Interface mutations in an antibody Fv against a bacterial DUF433 protein

The site on this bacterial DUF433 domain-containing protein posed a problem of mixed chemistry. Carboxylates and arginines lay among methionines, a proline and exposed loop backbone, so a binder had to cover nonpolar surface without leaving the neighboring polar groups short of partners.

Target sequence: MSDLLGRITINPKQCGGRPCIRGMRIRVSDVLDLFAAGLSAEQILEEMPDLEADDLKAALVYASRKLNHPVLVA

Starting Fv: VH: QVQLVQSGAEVKKPGASVKVSCKASGYTFTYFAIHWVRQAPGQGLEWMGYINPYDGRTKYAQNFQDRVTMTRDTSISTAYMELSRLRSDDTAVYYCARRLSRFRSNAAGYWGQGTTVTVSS VL: DIVMSQSPSSLSASVGDRVTITCKSSQSISLNAFGQRQLAWYQQKPGKSPKLLIYWVSNRASGVPDRFSGSGSGTDFTLTISSLQPEDFATYYCQQSYGTYTFGQGTKLEIK

All structures and all changes in binding described here were computed, and none was measured. The prefixes H: and L: mark the binder's heavy and light chains, each numbered sequentially, and target residues have no prefix. Each trial was built on and compared with the template, the best design up to that point.

Trial 1 combined H:Y31->F, H:R57->G and H:N106->F. H:Y31 had rested against R22, G23 and M24, and each old residue had hydrogen bonded to target backbone: H:Y31 at R22, H:R57 at P49 and L51, and H:N106 at E47. The variant was disfavored by the calculation. It could not be placed reliably, but the removal of side-chain hydrogen-bonding groups was a plausible cause.

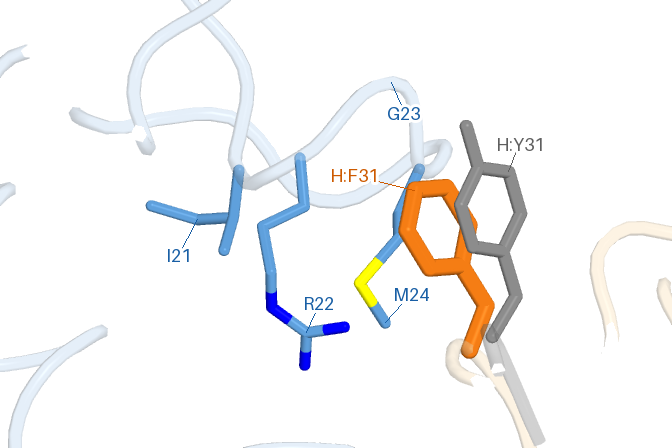
H:Y31->F overlaid on the template's pose near R22, G23 and M24, with the old side chain gray, the new one orange and target residues blue. In every panel, a dashed line is a polar contact in that particular model; the description keeps to bonds found in a majority of the models.

Trial 2 paired H:F32->N with L:G99->H, at positions that had only grazed D50 and E46, respectively. The pair was predicted to be neutral, and the template stayed. H:N32 lay against D50 and hydrogen bonded to it, while L:H99 found no steady partner. The new bond may have been offset by loss of the H:K59 salt bridge to E46 and of light-chain packing on E47.

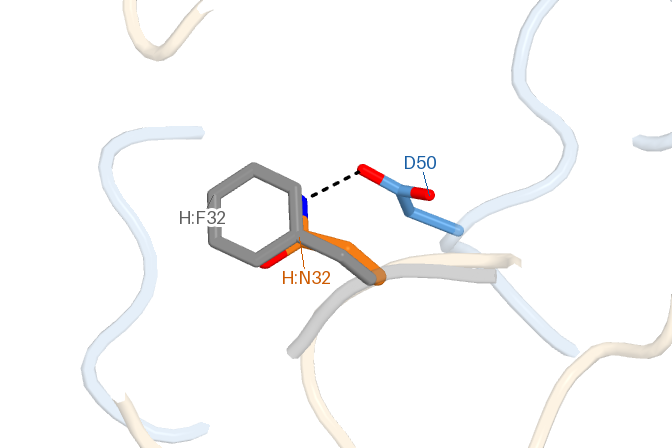
H:F32->N beside D50.

Trial 3 introduced H:D55->N and L:F34->L. The aspartate had sat against the like-charged E52, and the phenylalanine against target L34 and M48. The result was a predicted loss. With no dependable pose, one could only infer that losing the aromatic ring might have outweighed any relief of charge repulsion.

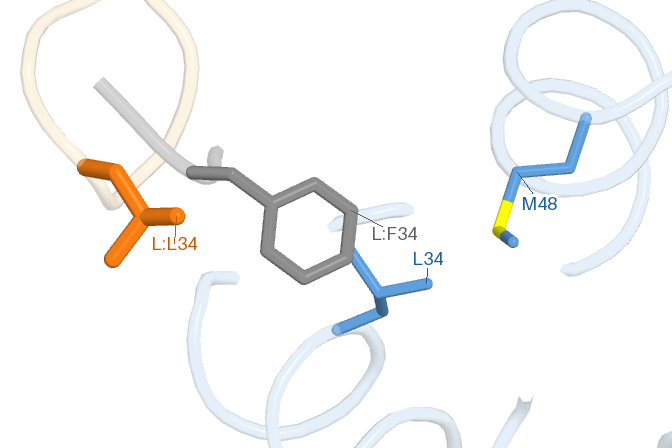
L:F34->L overlaid on the template's pose near target L34 and M48.

In trial 4, H:R57->Y replaced the arginine bonded to the P49 and L51 backbone, and L:Y98->K replaced a ring lying on E47. This was computed to be unfavorable. The binding geometry was uncertain, and neither mutation could be singled out, although tyrosine would be unlikely to reproduce arginine's hydrogen bonds.

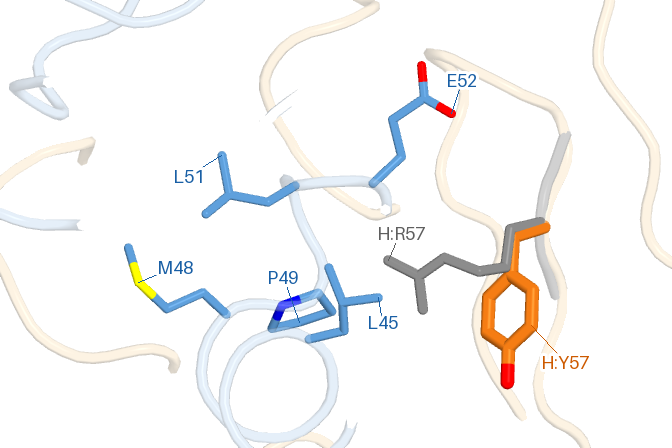
H:R57->Y overlaid on the template's pose near P49, L51 and E52.

Trial 5 made H:Y31->N and H:S101->D. The tyrosine had covered the loop from R22 to M24, whereas the serine, in CDR-H3, had no persistent contact. The calculation favored the pair, and it became the template. H:N31 hydrogen bonded to R22 and still touched M24, H:D101 just reached R25, and L:N32 no longer packed against E47. A compact polar group and a negative charge probably suited this arginine-bearing loop, though their contributions were not separated.

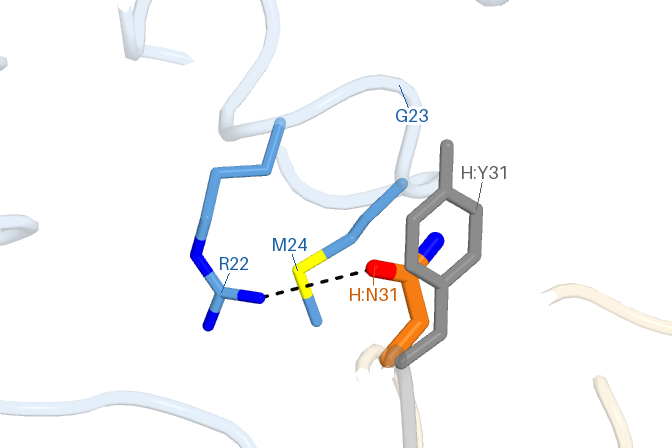
H:Y31->N with R22, G23 and M24.

Trial 6 tested H:F32->K with H:A33->Y. H:F32 had brushed D50, while H:A33 had fitted against P49 and bonded to D50 through its own backbone. A large predicted loss followed, and no reliable pose emerged. Tyrosine may have been too bulky for a space filled by a methyl group, but the lysine could also have contributed.

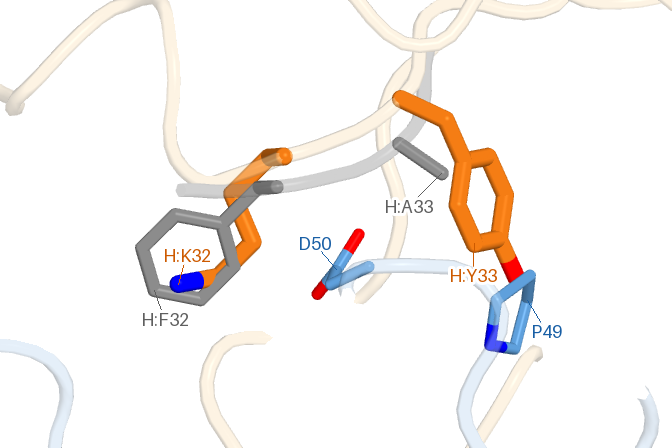
H:A33->Y and H:F32->K near P49 and D50.

Trial 7 was the single mutation H:R104->G, at an arginine that had formed a salt bridge with D30. Predicted binding was essentially unchanged, so the template was kept. Glycine made no lasting contact, which suggested that the bridge had offered little net benefit, as is common for ion pairs that compete with water.

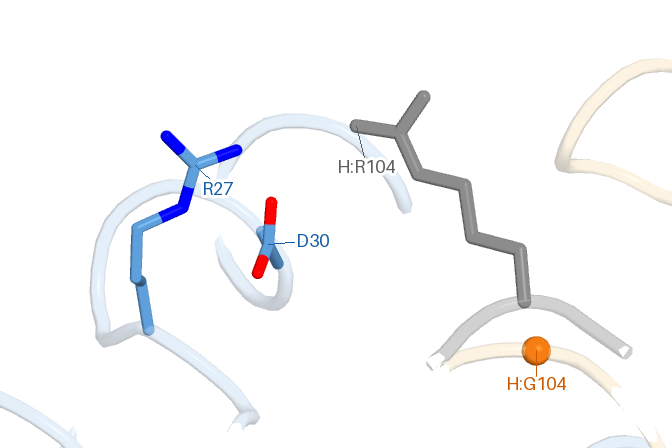
H:R104->G near R27 and D30.

Trial 8 joined H:R99->H to H:N106->Y. The arginine had been salt bridged to D50, and the asparagine bonded to the E47 backbone. The combination was predicted to be deleterious. H:H99 touched D50 and hydrogen bonded to it, and H:Y106 leaned on P49. These contacts apparently did not make up for the old ones, although the cost could not be assigned to either position.

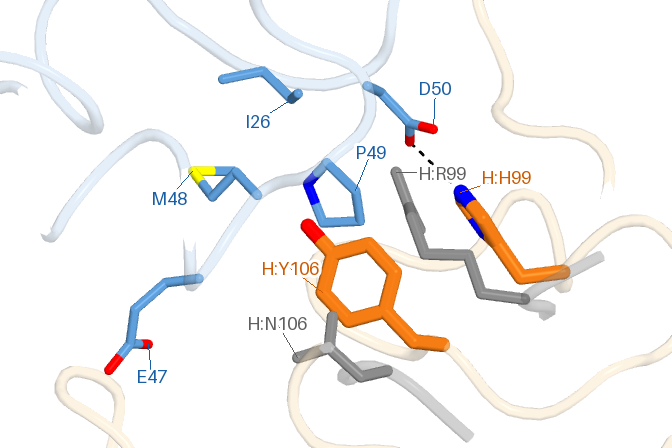
H:N106->Y and H:R99->H with E47, M48, P49 and D50.

Trial 9 made only H:N52->K, in CDR-H2, where the amide had hydrogen bonded to the backbone of P49, D50 and L51. The calculation disfavored it. Lysine kept the L51 bond and touched P49, but H:A33 came off P49 and H:R57 lost its backbone bonds, despite added light-chain packing on E47. The longer side chain probably disturbed a closely fitted network around this loop.

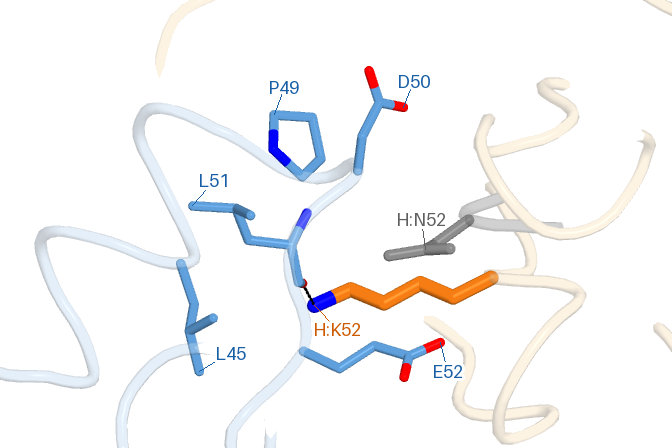
H:N52->K beside P49, D50, L51 and E52.

Trial 10 comprised H:A33->N and L:A33->M. The heavy-chain alanine had contacted P49 and D50, and the light-chain alanine had only skimmed target L34, A37 and L39. This variant was computed to be strongly unfavorable. No trustworthy pose was available to explain it, but crowding at H:33 would fit both this result and trial 6.

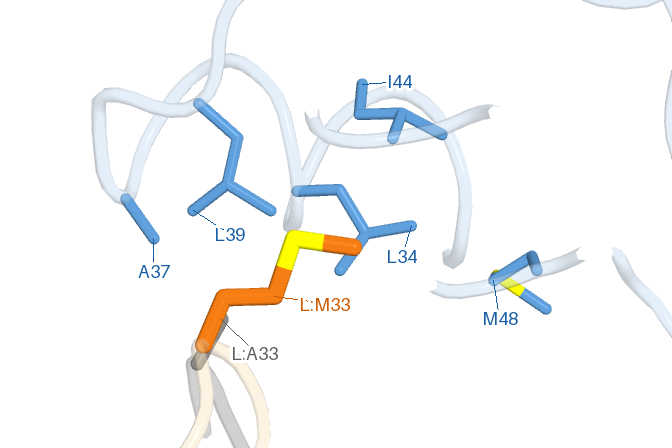
L:A33->M overlaid on the template's pose near target L34, A37 and L39.

Trial 11 returned to the arginine paired with D30, this time with H:R104->P. It gave a predicted gain and was carried into the template. Proline gave up the salt bridge and settled against M48. Since glycine had been neutral, the benefit likely came from proline itself, through nonpolar contact or a stiffer CDR-H3.

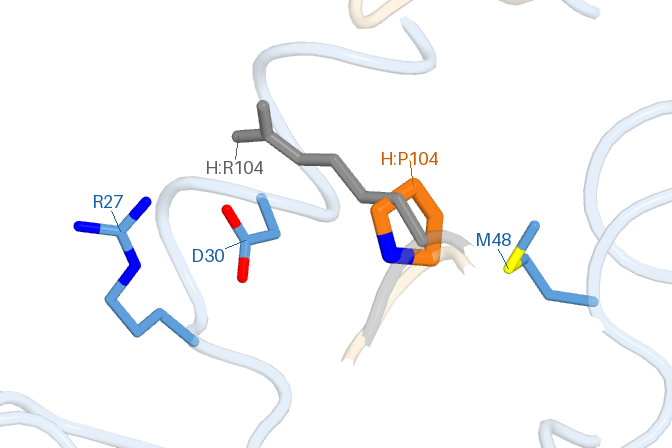
H:R104->P with R27, D30 and M48.

Trial 12 combined H:R99->N and L:Y98->F. In the current template, the arginine had packed and ion paired with D50, and the tyrosine had packed and hydrogen bonded with E47. The calculation was indifferent, and neither mutation was adopted. H:N99 hydrogen bonded to D50, H:F32 gained packing there, and L:F98 stayed on E47. A neutral donor thus seemed adequate for D50, and the tyrosine hydroxyl dispensable, unless opposing effects had cancelled.

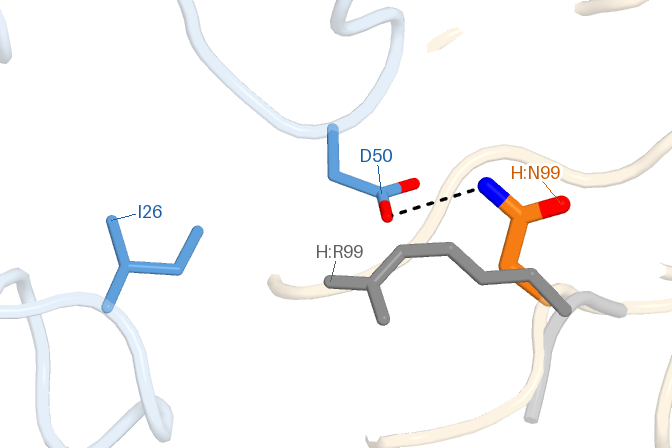
H:R99->N near I26 and D50.

Trial 13 examined L:F34->N alone, at a CDR-L1 ring that by then lay on the target's helical residues D30, D33 and L34. The mutation was predicted to be deleterious. Asparagine held no stable contact. The H:N52 bond to L51 also disappeared, as did a salt bridge that H:D101 had come to make with R25, although H:F103 and L:G99 gained contacts. A small amide apparently could not replace a broad nonpolar face on this helix.

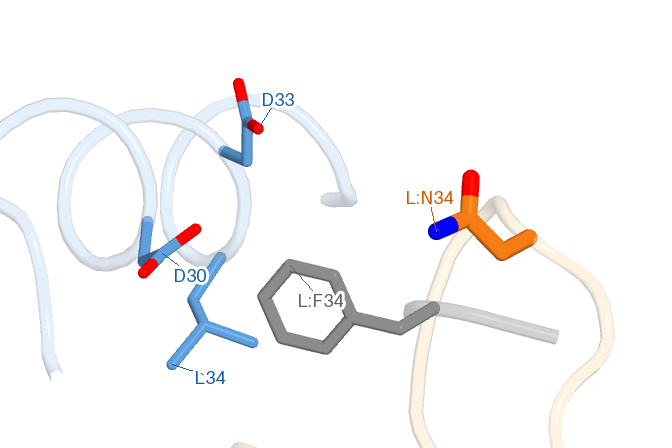
L:F34->N beside target D30, D33 and L34.

Trial 14 brought together H:D55->S, H:N106->I and L:Y98->S. The aspartate had pressed against the carboxylate of E52, the asparagine had bonded to the E47 backbone, and the tyrosine had packed and bonded with E47. The set was predicted to be beneficial and became the template. E52 now hydrogen bonded to H:S55 and H:N52 and formed a salt bridge with H:R57. H:I106 packed against M48, which H:P104 no longer did, and L:S98 had no steady contact. Relief of repulsion and nonpolar cover for the methionine were both plausible reasons, but neither was isolated.

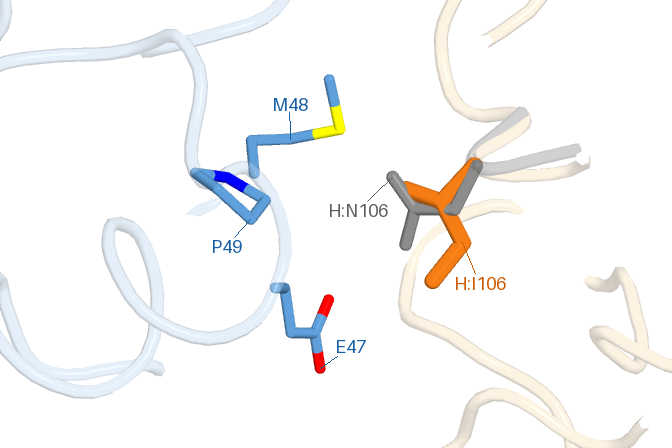
H:N106->I with E47, M48 and P49.

Trial 15 made H:F32->L, H:Y54->F and H:F103->L. H:F32 had lightly touched D50, H:Y54 had lain across R7, R22 and E52, and H:F103 had contacted I26, D30 and M48. The calculation strongly disfavored the variant. H:L32 packed against D50, H:F54 kept the same neighbors and L:F34 reached M48, but H:L103 lost D30 and H:D101 lost its bridge to R25. Poorer filling at H:103 may have mattered, though the contacts did not fully explain so large a change.

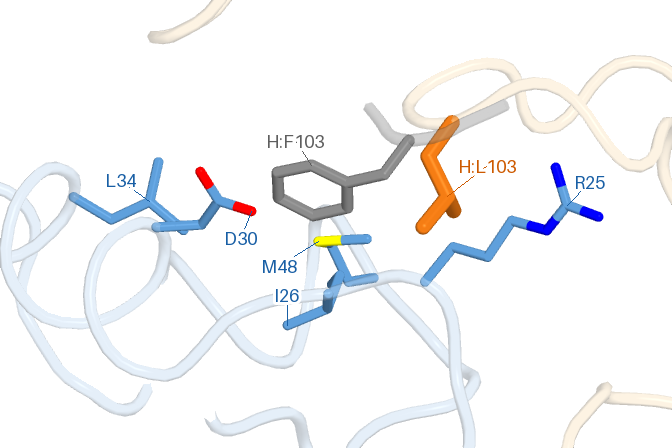
H:F103->L among R25, I26, D30 and M48.

Trial 16 applied L:S30->Y and L:S98->Y to serines without regular target contacts. The outcome was computed to be neutral, leaving the template in place. L:Y30 found no partner, and L:Y98 again rested on E47, which suggested that this packing added little.

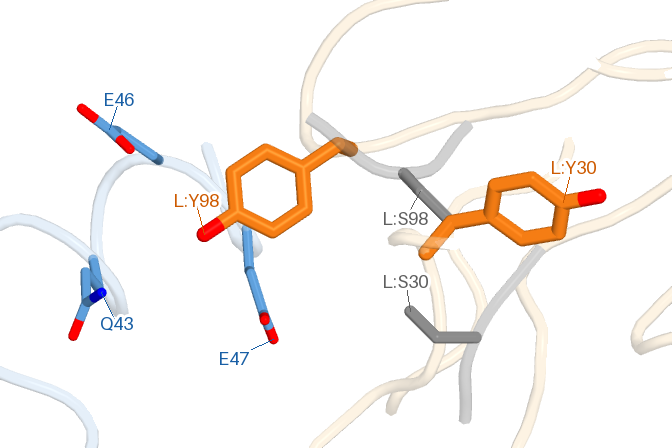
L:S98->Y and L:S30->Y with Q43, E46 and E47.

The best design overall was that of trial 14, with a large predicted gain over the start and a confidently modelled interface. It carried H:Y31->N, H:D55->S, H:S101->D, H:R104->P, H:N106->I and L:Y98->S.

Final Fv: VH: QVQLVQSGAEVKKPGASVKVSCKASGYTFTNFAIHWVRQAPGQGLEWMGYINPYSGRTKYAQNFQDRVTMTRDTSISTAYMELSRLRSDDTAVYYCARRLDRFPSIAAGYWGQGTTVTVSS VL: DIVMSQSPSSLSASVGDRVTITCKSSQSISLNAFGQRQLAWYQQKPGKSPKLLIYWVSNRASGVPDRFSGSGSGTDFTLTISSLQPEDFATYYCQQSSGTYTFGQGTKLEIK

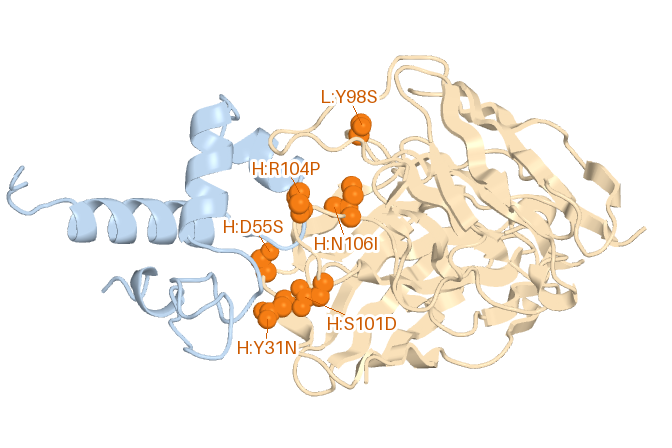
The final complex, with the target pale blue, the binder pale orange and side chains that differ from the start as orange spheres.

Taken together, the predictions favored an interface carried mainly by the heavy chain and centered on the target loop from P49 to E52. There, a small H:A33 and an aromatic H:Y50 met P49, H:N52 and H:R57 bonded to backbone, and a donor at H:99, arginine or possibly asparagine, engaged D50. Nonpolar cover came from H:F103 and H:I106 around M48 and from L:F34 on the helix, with proline preferred at H:104. The favored designs also placed a small neutral H:S55 by E52, an amide at H:31 by R22 and a carboxylate at H:101 by R25, although these, like H:I106, were tested only in combinations.

The clearest changes to avoid, according to the calculation, were lysine at H:52 and asparagine at L:34. Combined mutations also argued, less directly, against enlarging H:A33, replacing H:R57, shrinking H:F103 or putting an aromatic ring at H:106.